# Side-chain edits at a nanobody interface with a bacterial DUF306 protein

A glutamate stands out on one strand of the target, a bacterial DUF306 domain-containing protein, placing a negative charge near leucine, isoleucine and serine side chains. The binder modelled against this surface is a nanobody. All structures and outcomes here are computed predictions that would have to be checked by experiment.

Target sequence: MGRGTGDPPINEAWHVVYLAGHPLPRLPNGRVPALRLDGESVRVSGFTGCNRLGGSYLLAGDSLEFIGLTTTRMACSQPGASVEMVLMQNLESVSHWRRKGKELELLDAKGALLVRLAPAEEEKPSS

Starting nanobody: EVQLVESGGGLVRAGGSLRLSCAASLRSSNLIIKGYGWFRQDPGKEREFVAAILAKSGSTSYPDSVKGRFTISKDNARNAVYLQMNNLKPEDTAVYYCAVLVWDPSTRELTRYWGQGTQVTVSS

Here is the predicted structure of the unmutated complex.
Amino acid sequence: MGRGTGDPPINEAWHVVYLAGHPLPRLPNGRVPALRLDGESVRVSGFTGCNRLGGSYLLAGDSLEFIGLTTTRMACSQPGASVEMVLMQNLESVSHWRRKGKELELLDAKGALLVRLAPAEEEKPSS
Amino acid sequence: EVQLVESGGGLVRAGGSLRLSCAASLRSSNLIIKGYGWFRQDPGKEREFVAAILAKSGSTSYPDSVKGRFTISKDNARNAVYLQMNNLKPEDTAVYYCAVLVWDPSTRELTRYWGQGTQVTVSS
Repeated sequence: MGRGTGDPPINEAWHVVYLAGHPLPRLPNGRVPALRLDGESVRVSGFTGCNRLGGSYLLAGDSLEFIGLTTTRMACSQPGASVEMVLMQNLESVSHWRRKGKELELLDAKGALLVRLAPAEEEKPSS
Repeated sequence: EVQLVESGGGLVRAGGSLRLSCAASLRSSNLIIKGYGWFRQDPGKEREFVAAILAKSGSTSYPDSVKGRFTISKDNARNAVYLQMNNLKPEDTAVYYCAVLVWDPSTRELTRYWGQGTQVTVSS
């Protein structure tokens, strides 16, 4: 089995590759929804498909909870607007995490898959 | 506001046990405890993480240095957290601090509050 099984998903760049309740279309700006959990600051940051997101997280064992999620307030065209709405809604329901191969899965309290993420290289963001 | 009171420290021989307790008083009914933790600090050194427990799920986290010897537990009804410390070693000697993470929905702030600390001394 691969390295990193069970390692907490911190200090890694993630791209969203599956979103429960909504297709994940190509976005007009060519960007992909993304998340990163910073181990030092205990903050989550990312891109919703339209806006930048931020907040705090709590992590212990396989439990994960996002706290105080917010976004910047740019006007959103479709499909970014609906992707953002569903992603933020799904993140609010996250209770657990697990690794599956190289991918990360975020689950609700009943174990249903809410978001699947694939590793992204930590490229320098354009802004 | 949040106030924390620790108890249970003391002097114990190596191999012994102690149980630390900490109770939080929340001054506003709006505040929500999200997690509890224990940290420790030797004089002249940085505070070291010892244990954490999430208030909702009860999930715990420990560093390797105490895993298997220390157990954190909580009582949400009393806003209390405990640390059972077994098989104590001289290197466990430190001031132990409880901490709570508190969410304030009105300000959208997550704030960590600290207790005053309780001394644990483990003699060889």

Residues are numbered sequentially along each chain, not by an antibody scheme. Initially, the binder's Lys34 in CDR1 pairs with that glutamate, Glu65. CDR2 lies against target Leu58, Ala60 and Ser63, while CDR3 reaches Ile67, Gly68 and Leu69. Each variant is made from the best design so far and compared with it.

## 1. L54Y

The edit L54Y ranks lower than the starting design. The binder's Leu54, in CDR2, rests against target Leu58 and Ala60, whereas the tyrosine variant has no reliable placement. An aromatic ring may fit this small nonpolar patch poorly.

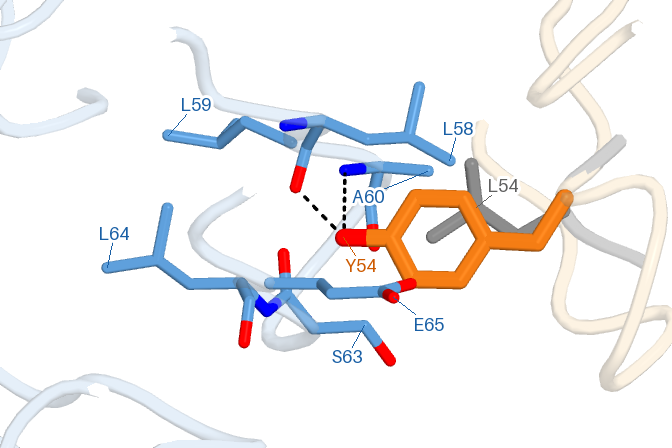
L54Y near target Leu58, Ala60 and Ser63, with the old side chain gray, the new one orange and target residues blue. Throughout, dashed lines are the polar contacts of just the one model drawn; only those that persist from model to model count as bonds in the text.

## 2. L54S

L54S comes out behind in the prediction. The complex becomes uncertain, so no new contacts can be assigned. Serine is short and polar, and probably cannot replace leucine's hydrophobic contact with target Leu58 and Ala60.

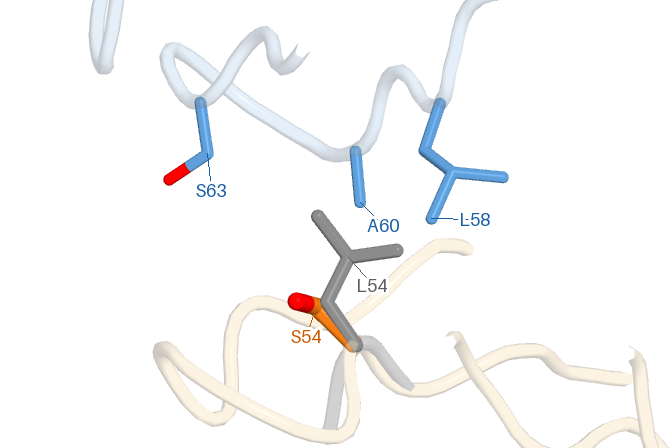
L54S laid onto the earlier pose, beside target Leu58, Ala60 and Ser63.

## 3. L110F

With L110F in CDR3, the design ranks lower. Binder Leu110 only grazes target Ser56, and the phenylalanine variant cannot be positioned with confidence. So faint an original contact does little to explain the loss.

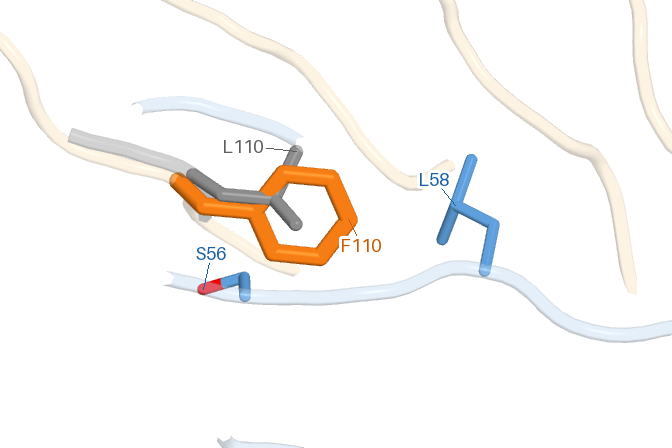
L110F superimposed on the earlier pose, near target Ser56 and Leu58.

## 4. K34N

The CDR1 edit K34N ranks lower. Binder Lys34 forms a salt bridge with target Glu65 and leans on Ile67, while the variant yields no dependable arrangement. Shorter and neutral, asparagine likely lacks both the reach and the charge for this role.

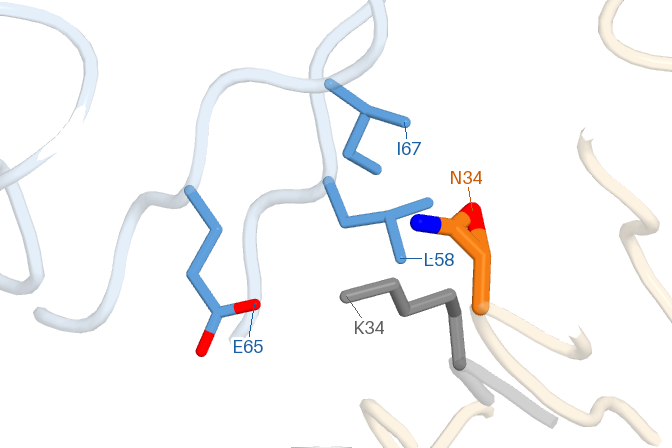
K34N with target Leu58, Glu65 and Ile67.

## 5. L54V and R108Y

Together, L54V and R108Y come out behind. Binder Leu54 covers target Leu58 and Ala60, and Arg108 in CDR3 hydrogen-bonds to the backbone of target Gly68 and Leu69. With both replaced, the binding geometry is uncertain, and either edit could be responsible.

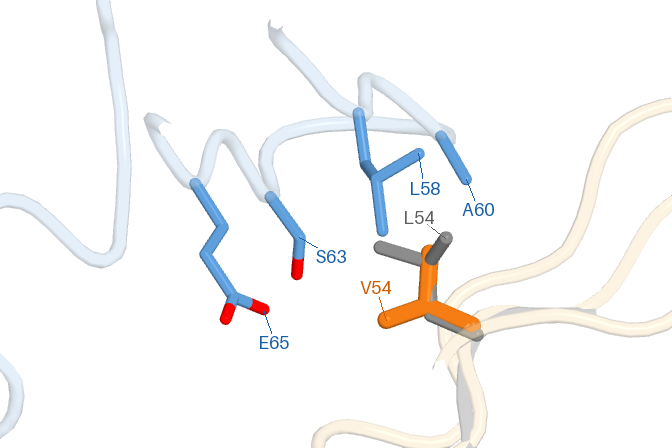
L54V laid onto the earlier pose, among target Leu58, Ala60, Ser63 and Glu65.

## 6. R108T

R108T ranks lower. The original arginine reaches the target backbone at Gly68 and Leu69, but the threonine variant has no trustworthy pose. Arginine's long side chain ends in several hydrogen-bond donors, which plausibly suit this loop better than a short hydroxyl-bearing group.

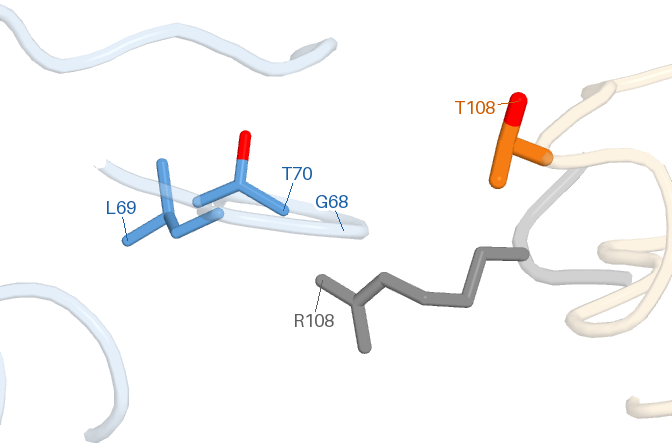
R108T beside target Gly68, Leu69 and Thr70.

## 7. K34E and L110E

The variant carrying K34E and L110E falls behind, so the starting design remains the best so far. It gives no reliable complex. Glutamate in place of binder Lys34 could turn attraction to target Glu65 into repulsion, while replacing Leu110 puts a charge near target Ser56. Their effects cannot be separated.

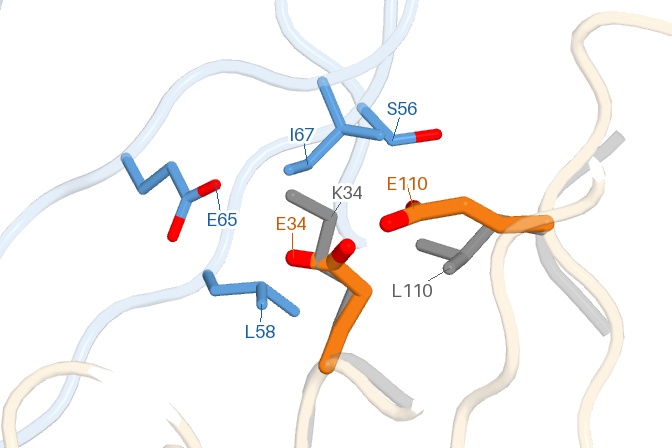
K34E and L110E superimposed on the earlier pose, with target Ser56, Leu58, Glu65 and Ile67.

## 8. L101S

L101S in CDR3 ranks far higher and becomes the best design so far. Binder Leu101 hardly meets target Leu58, yet the smaller serine sits against it as the pose shifts. Binder Phe49 gains contact with target Ala60 and Gly61, and Leu54 with target Ser63. In exchange, binder Ser57 loses its hydrogen bond to Ser63, and binder Ser59 stops packing against Ala60. Removing bulk may let the nanobody settle more comfortably onto the strands.

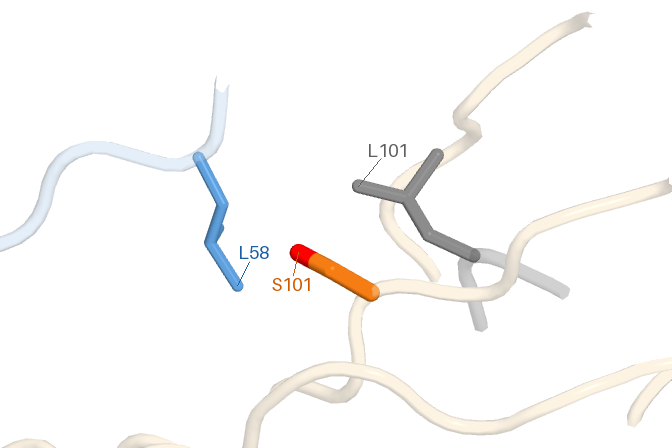
L101S next to target Leu58.

## 9. S57T and S59G

The CDR2 edits S57T and S59G come out ahead, and both are carried forward with L101S. Binder Ser57 only brushes target Ser95 and Ala109, whereas Thr57 hydrogen-bonds to target Ser63 and packs against it, as suits a side chain with both hydroxyl and methyl groups. Binder Gly59 gives up serine's hydrogen bonds to target Ser63 and His96.

The pose shifts again. Binder Lys34 recovers its salt bridge with Glu65, Leu54 trades target Ser95 for Leu59 and Ala60, and Phe49 leaves target Ala60 and Gly61. Neither edit can be credited alone.

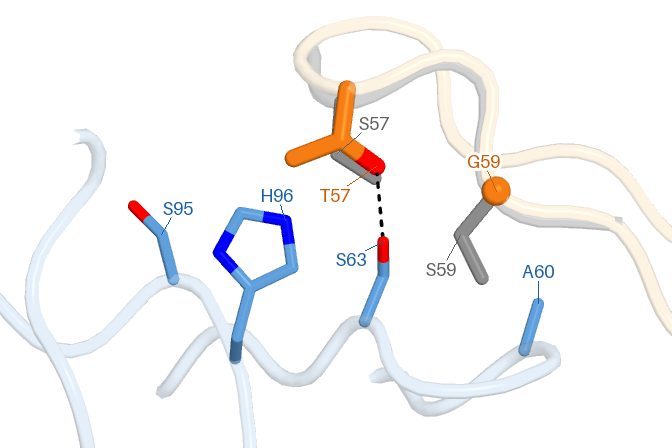
S57T and S59G near target Ala60, Ser63, Ser95 and His96, with the old binder laid onto the new pose.

## 10. G35M and S61H

Combining G35M in CDR1 with S61H in CDR2 ranks far lower. Binder Met35 presses on target Leu58, which glycine scarcely reaches, and His61 keeps serine's contact with target Ala60. Binder Leu54, however, loses target Leu59. Added bulk at either position may disturb the fit.

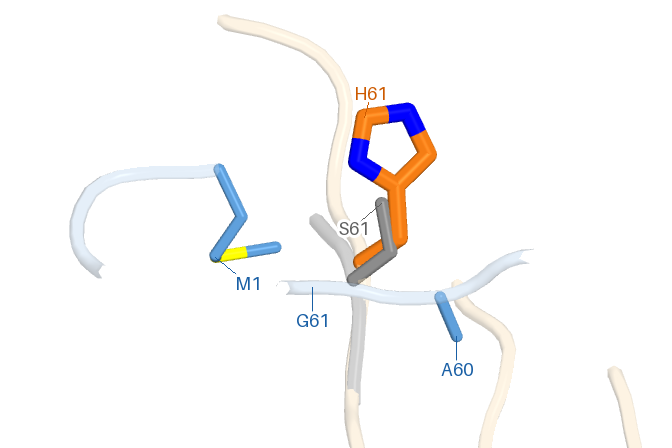
S61H with target Met1, Ala60 and Gly61.

## 11. L54M

L54M comes out behind in the prediction. Methionine retains leucine's contacts with target Leu58, Leu59, Ala60 and Ser63 and adds Leu64, so lost contact is not the explanation. Given the other replacements here, leucine's particular size and branched shape may be what matters.

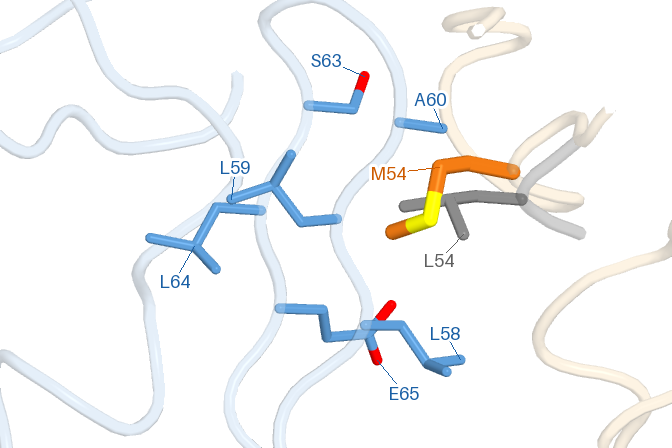
L54M among target Leu58, Leu59, Ala60, Ser63 and Leu64.

## 12. K56Q

With K56Q in CDR2, the design ranks far lower. Binder Lys56 lightly touches target Glu65 and Ser95, while glutamine grazes only Glu65, and binder Leu54 loses target Leu59. These small changes hardly account for so large a drop. Lysine's charge may attract Glu65 even without a close salt bridge.

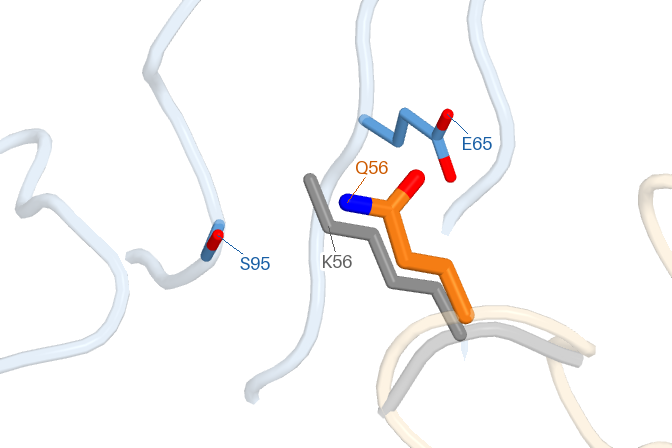
K56Q near target Glu65 and Ser95.

## 13. S61T and R108K

The pair S61T and R108K ranks lower. Binder Thr61 meets target Ala60 as serine does, but Lys108 makes no lasting contact where arginine bonds to the backbone of target Gly68 and Leu69. This suggests that positive charge alone is insufficient at that loop, although S61T may also contribute.

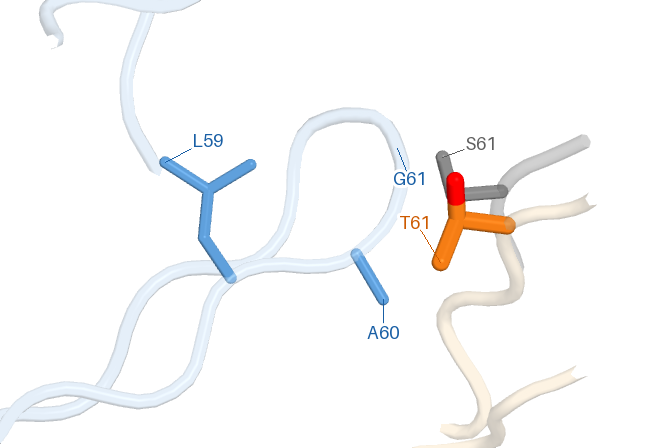
S61T beside target Leu59, Ala60 and Gly61.

## 14. T57M

T57M falls behind the best design so far. Methionine exchanges threonine's hydrogen bond and packing at target Ser63 for contact with Ser95, His96 and Ala109, while binder Arg108 gains packing against target Gly68. The new contacts apparently do not make up for losing a compact polar partner for Ser63.

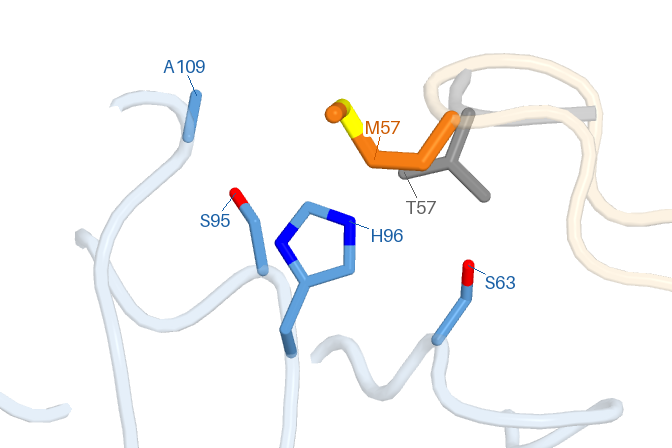
T57M with target Ser63, Ser95, His96 and Ala109.

## 15. W103F

The CDR3 edit W103F ranks higher and is carried forward. Phenylalanine lies against target Ile67 and Gly68, as tryptophan does. Binder Ser101 renews its packing against target Leu58, and Arg108 gains target Thr70. The smaller ring may preserve the hydrophobic contact while letting its neighbors sit closer.

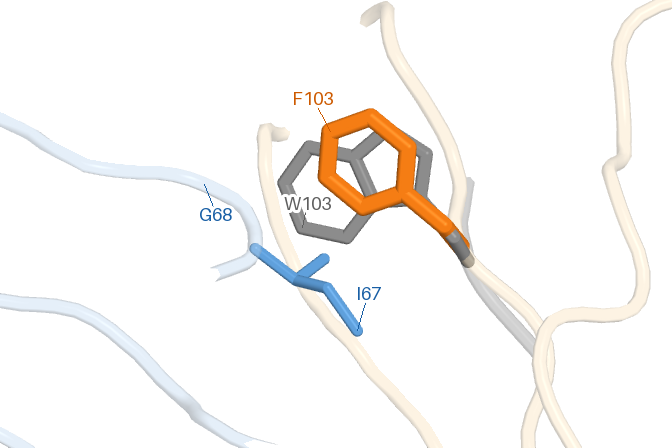
W103F against target Ile67 and Gly68.

## 16. S61R

S61R ranks lower. Arginine still touches target Ala60, but binder Ser101 loses its packing against target Leu58. Like histidine and threonine in the paired variants, the larger residue finds no new partner, which suggests that extra size here brings no benefit.

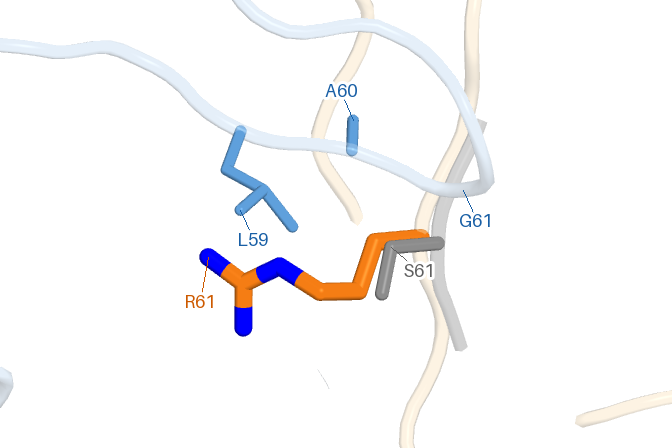
S61R near target Leu59, Ala60 and Gly61.

## 17. F103D

F103D comes out far behind. Aspartate keeps contact with target Ile67 but not Gly68. Binder Ser101 also loses target Leu58, and Arg108 loses both its hydrogen bond to the target's Leu69 backbone and its contact with Thr70. A small charged group probably suits this nonpolar surface poorly and offers the rest of CDR3 less support than a ring.

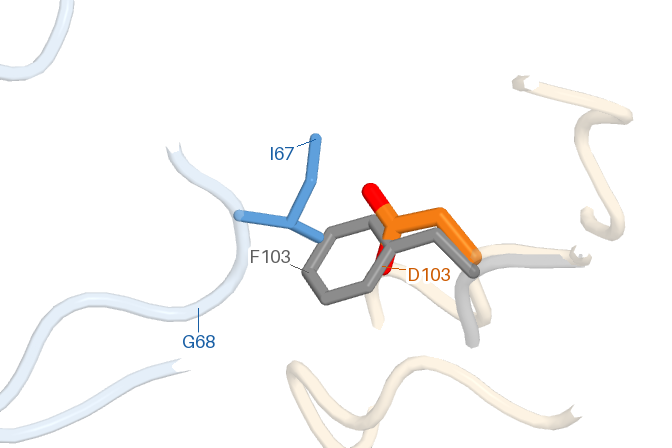
F103D beside target Ile67 and Gly68.

## The resulting design and what the target favors

The best design overall is variant 15, carrying S57T, S59G, L101S and W103F. It ranks far higher than the start, and its interface is predicted with confidence.

Final sequence: EVQLVESGGGLVRAGGSLRLSCAASLRSSNLIIKGYGWFRQDPGKEREFVAAILAKTGGTSYPDSVKGRFTISKDNARNAVYLQMNNLKPEDTAVYYCAVSVFDPSTRELTRYWGQGTQVTVSS

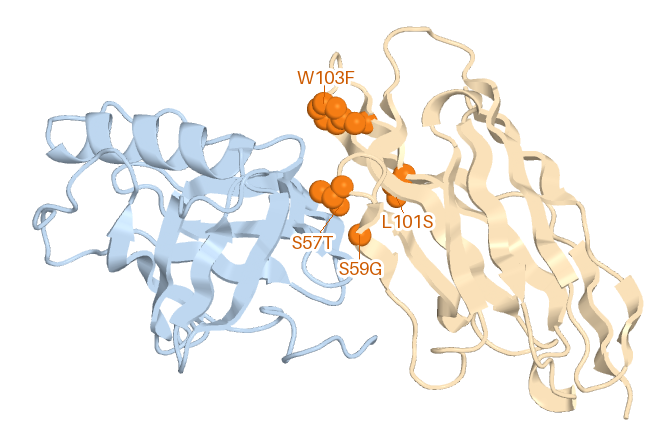
The whole final complex, with the target pale blue, the binder pale orange and side chains that differ from the start as orange spheres.

In CDR1 and CDR2, the predictions favor positive charge near target Glu65, supplied by the Lys34 salt bridge and perhaps by Lys56. They prefer leucine at binder position 54, against target Leu58, Ala60 and Ser63, and a compact hydrogen-bonding residue at 57 for Ser63, although threonine's gain there comes only together with Gly59. Binder Thr60 adds a backbone-to-backbone hydrogen bond with target Gly61, and the small binder Ser61 rests on target Ala60.

In CDR3, they favor a small residue at 101 against target Leu58 and an aromatic one at 103 over Ile67 and Gly68, with phenylalanine ahead of tryptophan. Binder Arg108 engages the target loop from Gly68 to Thr70, while Leu110 covers target Ser56, Leu58 and Ile67.

The predictions argue against neutralizing either lysine, replacing Leu54 or Arg108, placing long side chains at 57 or 61, or putting aspartate at 103. Phenylalanine at 110 is also disfavored, though tested only in the starting design. Overall, side chains of suitable size and chemistry do more for predicted binding than those that simply touch more of the target.